# Editing a minibinder against RCG57838

The target is RCG57838, a protein from Boreoeutheria; the sequence shown may be one domain of it. Its binding site is mostly helical, mixing aromatic and aliphatic side chains with charged ones.

Target sequence: MNHMQSLRFEHKLYAQVKQKMEEMQQHNMSWIEVQFLKKAVDVLCQCRATLMYTYVFAFYLKKNNQSIIFENNQADLENATEVLSGYLERDISQDSLQDIKQKVQDKYRYCESRRRVLLQHVHEGYEKDLWEYIED

Starting minibinder, 85 residues: MSISREEYAEEVLEYLAEEVEENGNNEEVKAGFEFFLIHLRQFRKGKMSYRVFSKFVEIFLKFLEEAQAAEEEEEEEDEDEEEED

Folding the sequences together gives this model.
Amino acid sequence: MNHMQSLRFEHKLYAQVKQKMEEMQQHNMSWIEVQFLKKAVDVLCQCRATLMYTYVFAFYLKKNNQSIIFENNQADLENATEVLSGYLERDISQDSLQDIKQKVQDKYRYCESRRRVLLQHVHEGYEKDLWEYIED
Amino acid sequence: MSISREEYAEEVLEYLAEEVEENGNNEEVKAGFEFFLIHLRQFRKGKMSYRVFSKFVEIFLKFLEEAQAAEEEEEEEDEDEEEED
Repeated sequence: MNHMQSLRFEHKLYAQVKQKMEEMQQHNMSWIEVQFLKKAVDVLCQCRATLMYTYVFAFYLKKNNQSIIFENNQADLENATEVLSGYLERDISQDSLQDIKQKVQDKYRYCESRRRVLLQHVHEGYEKDLWEYIED
Repeated sequence: MSISREEYAEEVLEYLAEEVEENGNNEEVKAGFEFFLIHLRQFRKGKMSYRVFSKFVEIFLKFLEEAQAAEEEEEEEDEDEEEED
């Protein structure tokens, strides 16, 4: 459910961001300067898709220390993506541009970093045989 | 169920790789395929049951269907927007 809604939301979000970029250019912002919004949407979509697949992965695991740590990291990334999405939905004025740009860039860099942490944890858990599957 | 683990893995990989290429630069599709490849590797090593691996495949396929459906909706919205200008 959440992922399928995210797919439709992604297409609308790209359209909304394109409109915001055009509005900012009408207020003397360069095309290069507004590209951070497109990057932010790309990262948001990557992170939401990754989270969806990690929820499927985690569903089949027995609960142990590793799965608890993993779930905490999932929640952290999920919260970060909600914050990033909120930044992208806010109106941007020239008075707040530098502030919102910094917030957006910091947040999507955090999201990228935490996404890599999740994937690395999946990989390392397999290499160290730390994941236990629920029996069929 | 009668096919070998490697035959199943190869058939699934070939099918999904083609479907991913047909979805262009969709970032969510790319992320899903990256995650699938991690698990394909574990399935080939025998560290994952057919049932669990097949669930990952099934969910990724449903995701691809929704990506195509969302693309069709976007095309319809673009047509409607022309009338409003």

Nothing here is measured in a lab: both the structures and the outcomes are computed. Each step edits the template, the best design so far, and its edits carry forward only if they improve on it. Edited positions always belong to the binder, and the residues they contact belong to the target.

## Step 1

Q: What does Ala31Gly/Met48Phe do?

A: It is predicted to weaken binding. In the template, Ala31 on helix 2 rests against target Gln46, and loop residue Met48 against Tyr126. The edited binder cannot be placed reliably, so contacts offer no explanation, though glycine may loosen the helix.

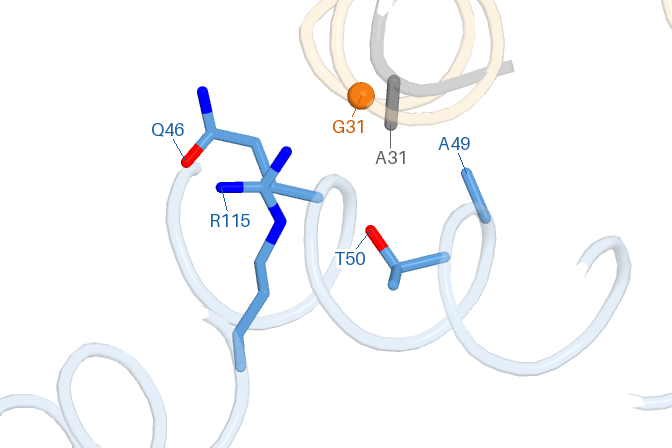
Ala31Gly near target Gln46 and Ala49, with the old side chain gray, the new orange and target residues blue. Each close-up shows one of several predicted models, with close polar atoms joined by dashes; the text goes by what most predictions agree on, which may be fewer bonds.

## Step 2

Q: How does Glu66Asp/Ala70Leu/Glu77Arg, all on helix 3, fare?

A: Predicted binding hardly moves. Asp66 adds a hydrogen bond to target His3, Leu70 spreads over Met4, Leu7, Arg8 and His11, and position 77 stays unengaged. Binder Lys47 loses its hydrogen bond to the Tyr126 backbone, perhaps offsetting the gains.

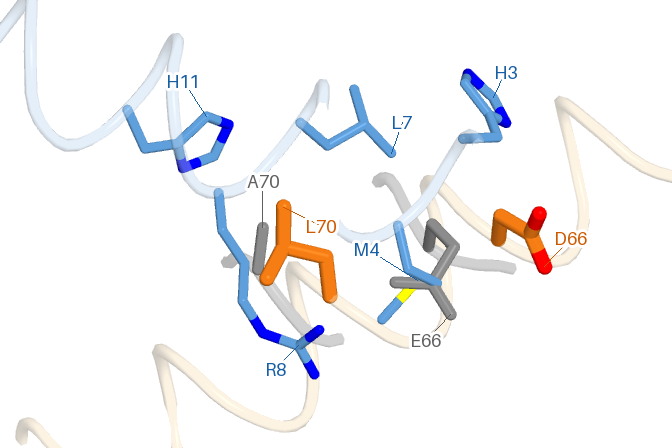
Ala70Leu and Glu66Asp beside target His3, Met4, Leu7, Arg8 and His11.

## Step 3

Q: What about Ser49Arg, in the loop?

A: Modelled binding stays level. Serine only grazes target Asp136, whereas arginine forms a salt bridge with it. Competition from water may leave that pairing worth little.

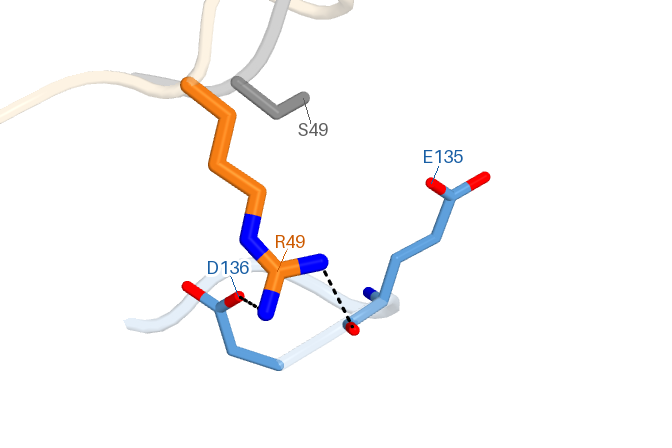
Ser49Arg near target Glu135 and Asp136.

## Step 4

Q: What follows from Glu34Phe/His39Val/Ile59Leu?

A: Weaker binding is predicted. The template's Glu34 pairs with target Arg115 and Arg116, His39 contacts Phe57 and hydrogen-bonds to Tyr126, and Ile59 meets Val56. No dependable arrangement emerges afterward; losing the polar groups is a plausible cause.

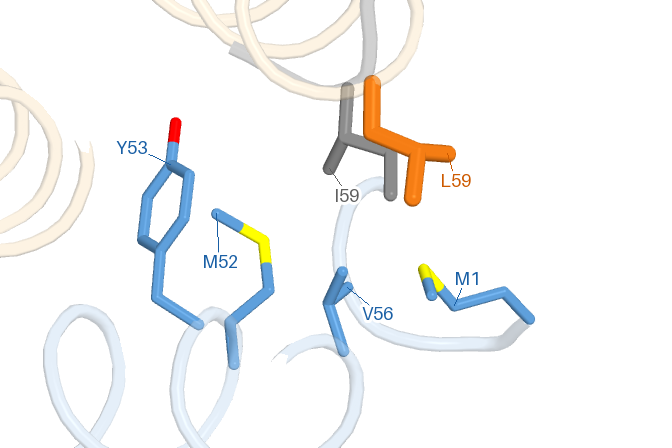
Ile59Leu near target Met52, Tyr53 and Val56.

## Step 5

Q: Where does Glu28Ser/Phe63Met lead?

A: The pair is predicted to strengthen binding and enters the template. On helix 2, Glu28 sits near target Glu10, acid against acid; serine replaces that likely repulsion with a hydrogen bond. On helix 3, flexible Met63 keeps the Leu7 contact and trades Met52 for Tyr53. Either edit could be responsible.

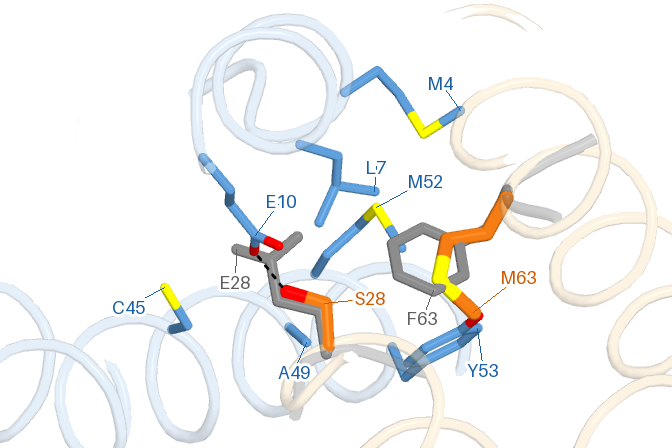
Glu28Ser and Phe63Met among target Leu7, Glu10, Met52 and Tyr53.

## Step 6

Q: What happens with Met48Leu/Glu73Ile/Glu74Gln?

A: Binding is predicted to strengthen, so all three carry forward. Leu48 settles against target Tyr126 and Tyr133, which methionine now only brushes. On helix 3, Ile73 just reaches Arg8, and Gln74 has no lasting partner. Better hydrophobic fit in the loop is plausible, but not isolated.

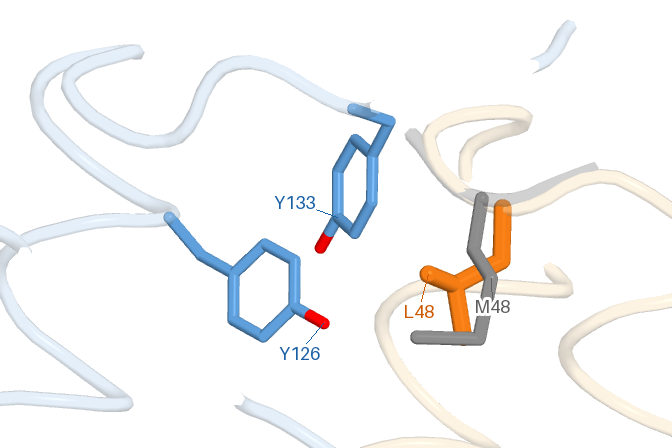
Met48Leu beside target Tyr126 and Tyr133.

## Step 7

Q: And Gln42His, on helix 2?

A: This single edit is predicted to strengthen binding and is kept. Histidine preserves the contact with target Tyr126, adds one with Glu127 and hydrogen-bonds to His123. Its polar ring seems to suit this partly aromatic patch. Binder Glu34 and Ile38 also gain packing.

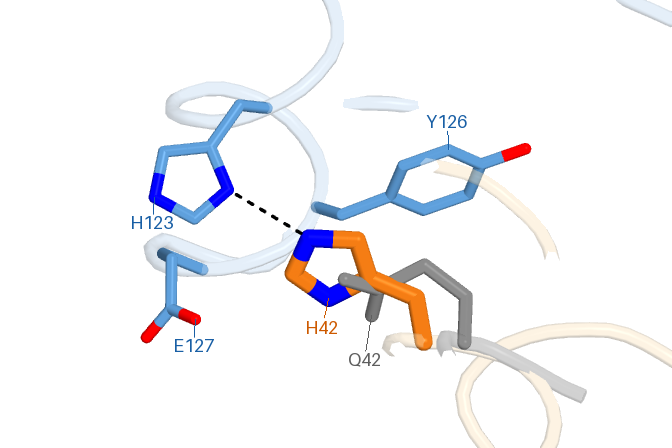
Gln42His with target His123, Tyr126 and Glu127.

## Step 8

Q: What should we expect from Ser28Asn/Phe56Leu?

A: The prediction is weaker binding. Asn28 lies against target Leu7 and Ala49 but gives up the hydrogen bond to Glu10. On helix 3, the smaller Leu56 scarcely reaches Val56 and Phe57, where phenylalanine packs. Either loss could matter.

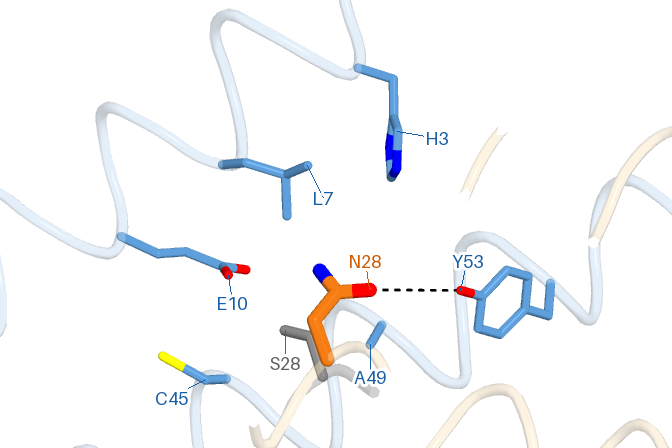
Ser28Asn near target Leu7, Glu10 and Ala49.

## Step 9

Q: How does Ala31Phe/His39Gln/Phe56Val compare?

A: It is predicted to weaken binding greatly. The template residues contact target Gln46, Val56, Phe57 and Tyr126, but the new complex is too uncertain to read. Crowding at binder position 31 and lost rings at 39 and 56 are possible causes.

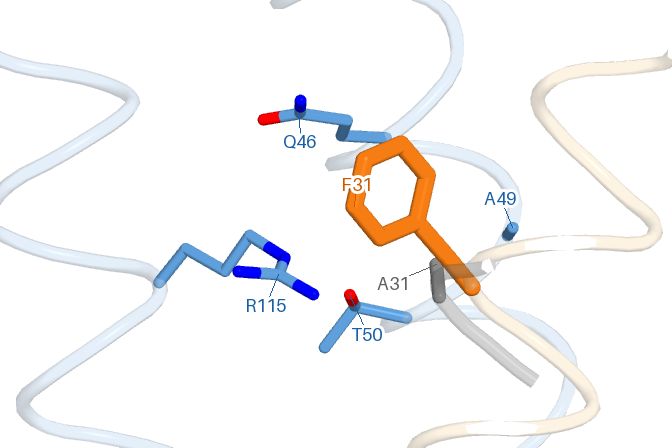
Ala31Phe near target Gln46, Ala49 and Thr50.

## Step 10

Q: What comes of Arg41Glu/Glu66Arg/Ile73Phe?

A: Little changes in predicted binding. Glu41 brings a like charge near target Glu127, Arg66 adds His3 to its Met4 contact, and Phe73 finds no stable partner. These effects may be small or may cancel.

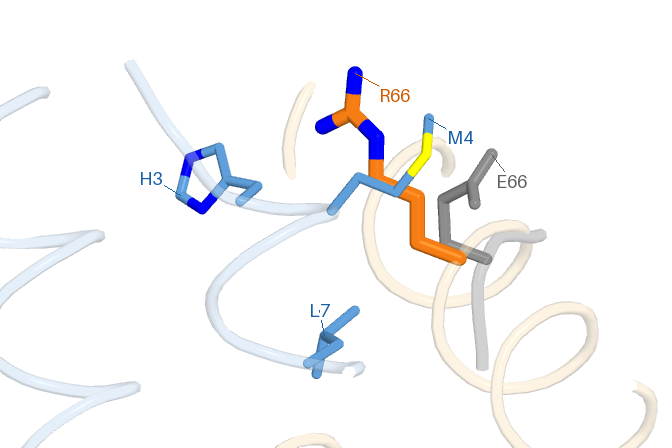
Glu66Arg beside target His3, Met4 and Leu7.

## Step 11

Q: What does Glu66Ala do?

A: It leaves computed binding about the same. Glutamate leans on target Met4, while alanine only skims His3, Met4 and Leu7, suggesting that the longer side chain is dispensable.

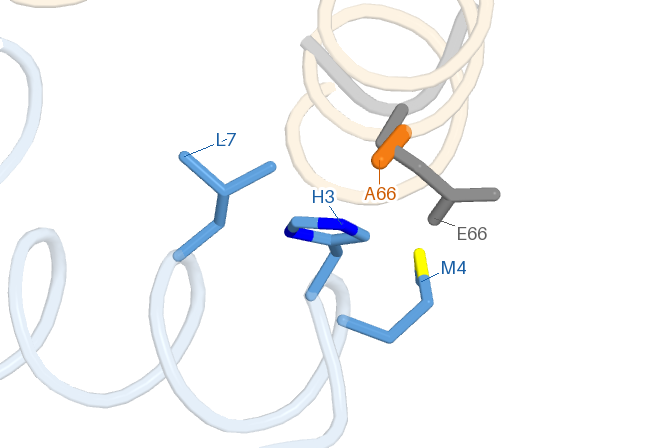
Glu66Ala beside target His3, Met4 and Leu7.

## Step 12

Q: How about Ala31Thr/Arg41Gly?

A: Together they are predicted to weaken binding. Position 31 shifts from target Gln46 to Ala49 and Thr50, position 41 loses a faint touch on His123, and binder Glu34 and Ile38 lose packing. Both new residues favor helices less, which may unsettle helix 2.

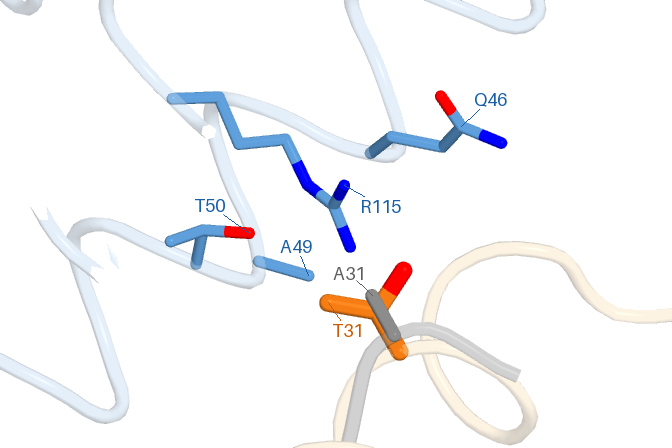
Ala31Thr near target Gln46, Ala49 and Thr50.

## Step 13

Q: What does Phe56Leu do alone?

A: No clear change in binding is predicted. Here leucine keeps phenylalanine's contacts with target Val56 and Phe57. The setback in step 8 therefore probably involves Ser28Asn, alone or in combination.

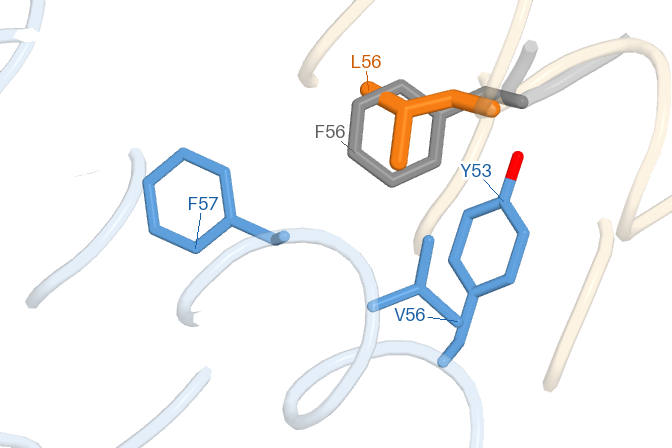
Phe56Leu with target Tyr53, Val56 and Phe57.

## Step 14

Q: What is the effect of Val52Trp/Leu64Ile, on helix 3?

A: Predicted binding strengthens, giving a new template. Trp52 meets target Tyr60 and Tyr133 as valine does, but its broad ring probably covers them better. Ile64 newly grazes Tyr53. Binder Ser28 also gains a backbone hydrogen bond to Tyr53, and Ala31 moves onto Ala49, so the benefit may be distributed.

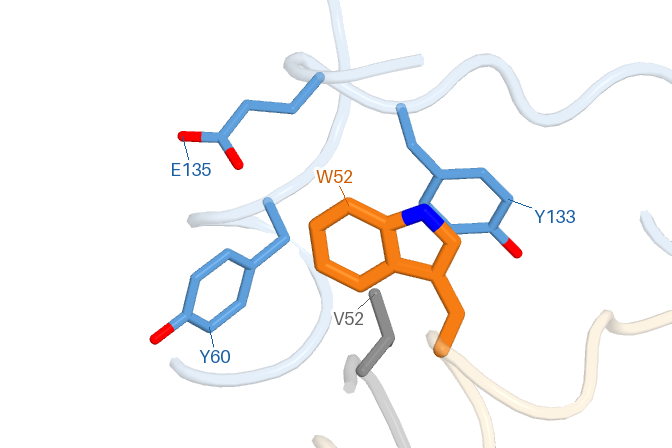
Val52Trp with target Tyr60, Tyr133 and Glu135.

## Step 15

Q: Where does Ala31Thr/Glu83Gly take us?

A: Binding is predicted to weaken sharply. Thr31 adds target Thr50 to alanine's Ala49 and Tyr53 contacts, but binder Phe35 loses Phe57 and Val122, and Ile38 loses Leu119. Loop position 83 is unengaged either way, so the likelier cause is branched threonine displacing helix 2.

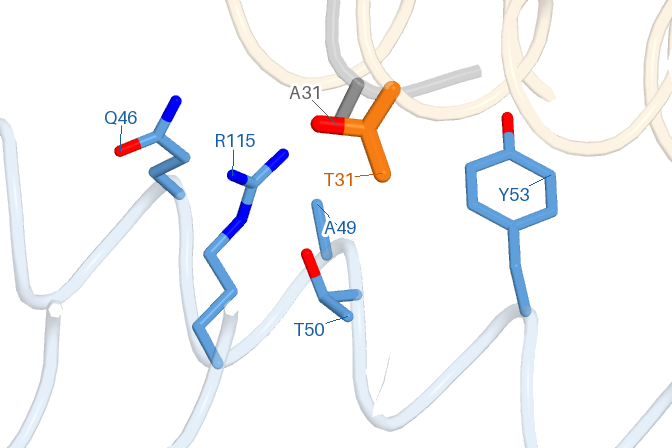
Ala31Thr near target Ala49, Thr50 and Tyr53.

## Step 16

Q: What about Phe56Leu/Ala69Glu?

A: This pair is predicted to weaken binding. Phe56 now nestles among target Phe57, Tyr60 and Tyr133, whereas leucine only brushes Phe57 and Tyr126. Position 69 stays off the target. The ring may matter more in this template than in step 13, though Glu69 could contribute.

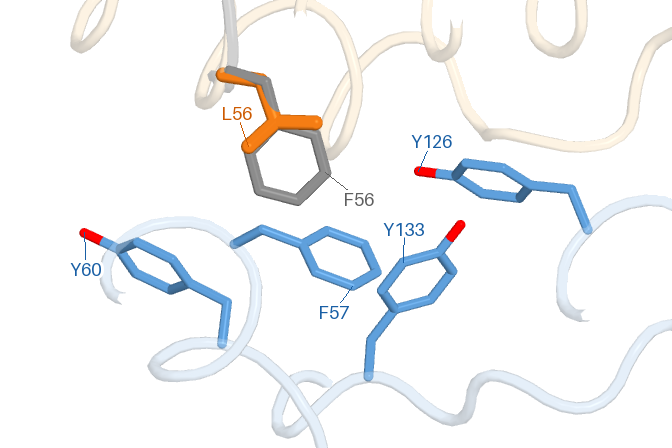
Phe56Leu among target Phe57, Tyr60, Tyr126 and Tyr133.

## Step 17

Q: How does Glu66Ala fare on this template?

A: Expected binding holds steady. Glutamate's packing against target His3 and Met4 dwindles to light touches, again at no apparent cost.

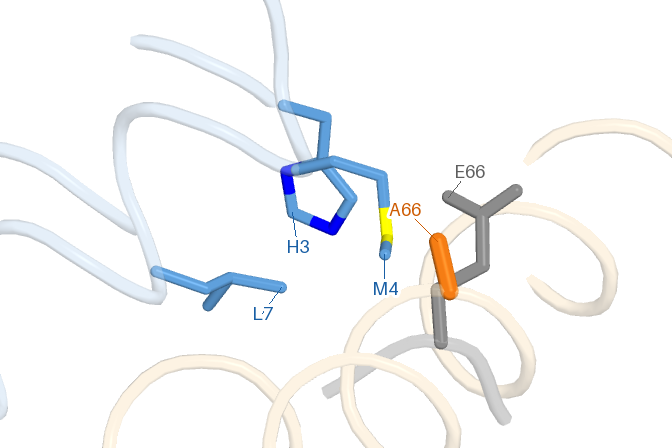
Glu66Ala near target His3, Met4 and Leu7.

## Step 18

Q: What results from Arg41Gly/Met63Leu?

A: Modelled binding weakens. Leu63 retains target His3, Met52 and Tyr53 but loses Val56. Gly41 gives up a light touch on His123, and binder Ile38 loses Val122. Shorter reach at 63 or a looser helix 2 could explain it.

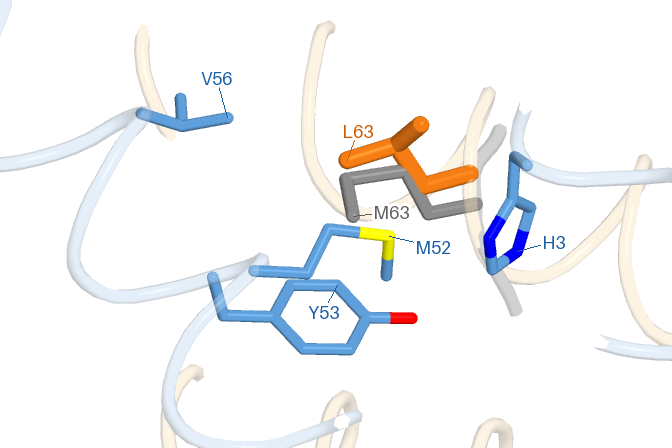
Met63Leu with target His3, Met52, Tyr53 and Val56.

## The resulting design

The best design comes from step 14 and is predicted to bind far more strongly than the start. It carries Glu28Ser/Gln42His/Met48Leu/Val52Trp/Phe63Met/Leu64Ile/Glu73Ile/Glu74Gln.

Final sequence: MSISREEYAEEVLEYLAEEVEENGNNESVKAGFEFFLIHLRHFRKGKLSYRWFSKFVEIFLKMIEEAQAAEEIQEEEDEDEEEED

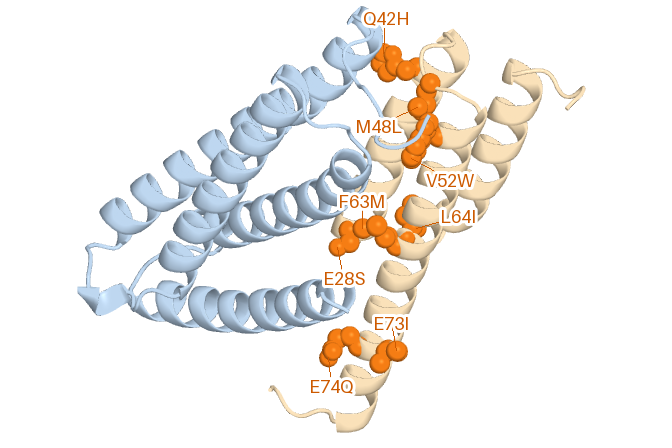
The final complex, with the target pale blue, the binder pale orange and side chains that differ from the start as orange spheres.

## What this target wants

The predictions favor a hydrophobic face built from binder helices 2 and 3. Phe35, Ile38 and Phe60, never edited, cover target Tyr53, Val56, Phe57, Leu119 and Val122. Aromatic Trp52 and Phe56 meet Tyr60 and Tyr133, flexible Met63 reaches Met52 and Val56, and Leu48 in the loop rests on Tyr126.

Around that face, they favor histidines at binder positions 39 and 42, hydrogen-bonding to target Tyr126 and His123, along with a small, neutral serine at 28 and alanine at 31. Of the kept edits, only Gln42His is tested alone.

They argue against replacing Ala31 or His39 and against glycine in helix 2, although that evidence comes from combined edits. Extra contacts at binder positions 49, 66 and 70 bring no clear predicted gain.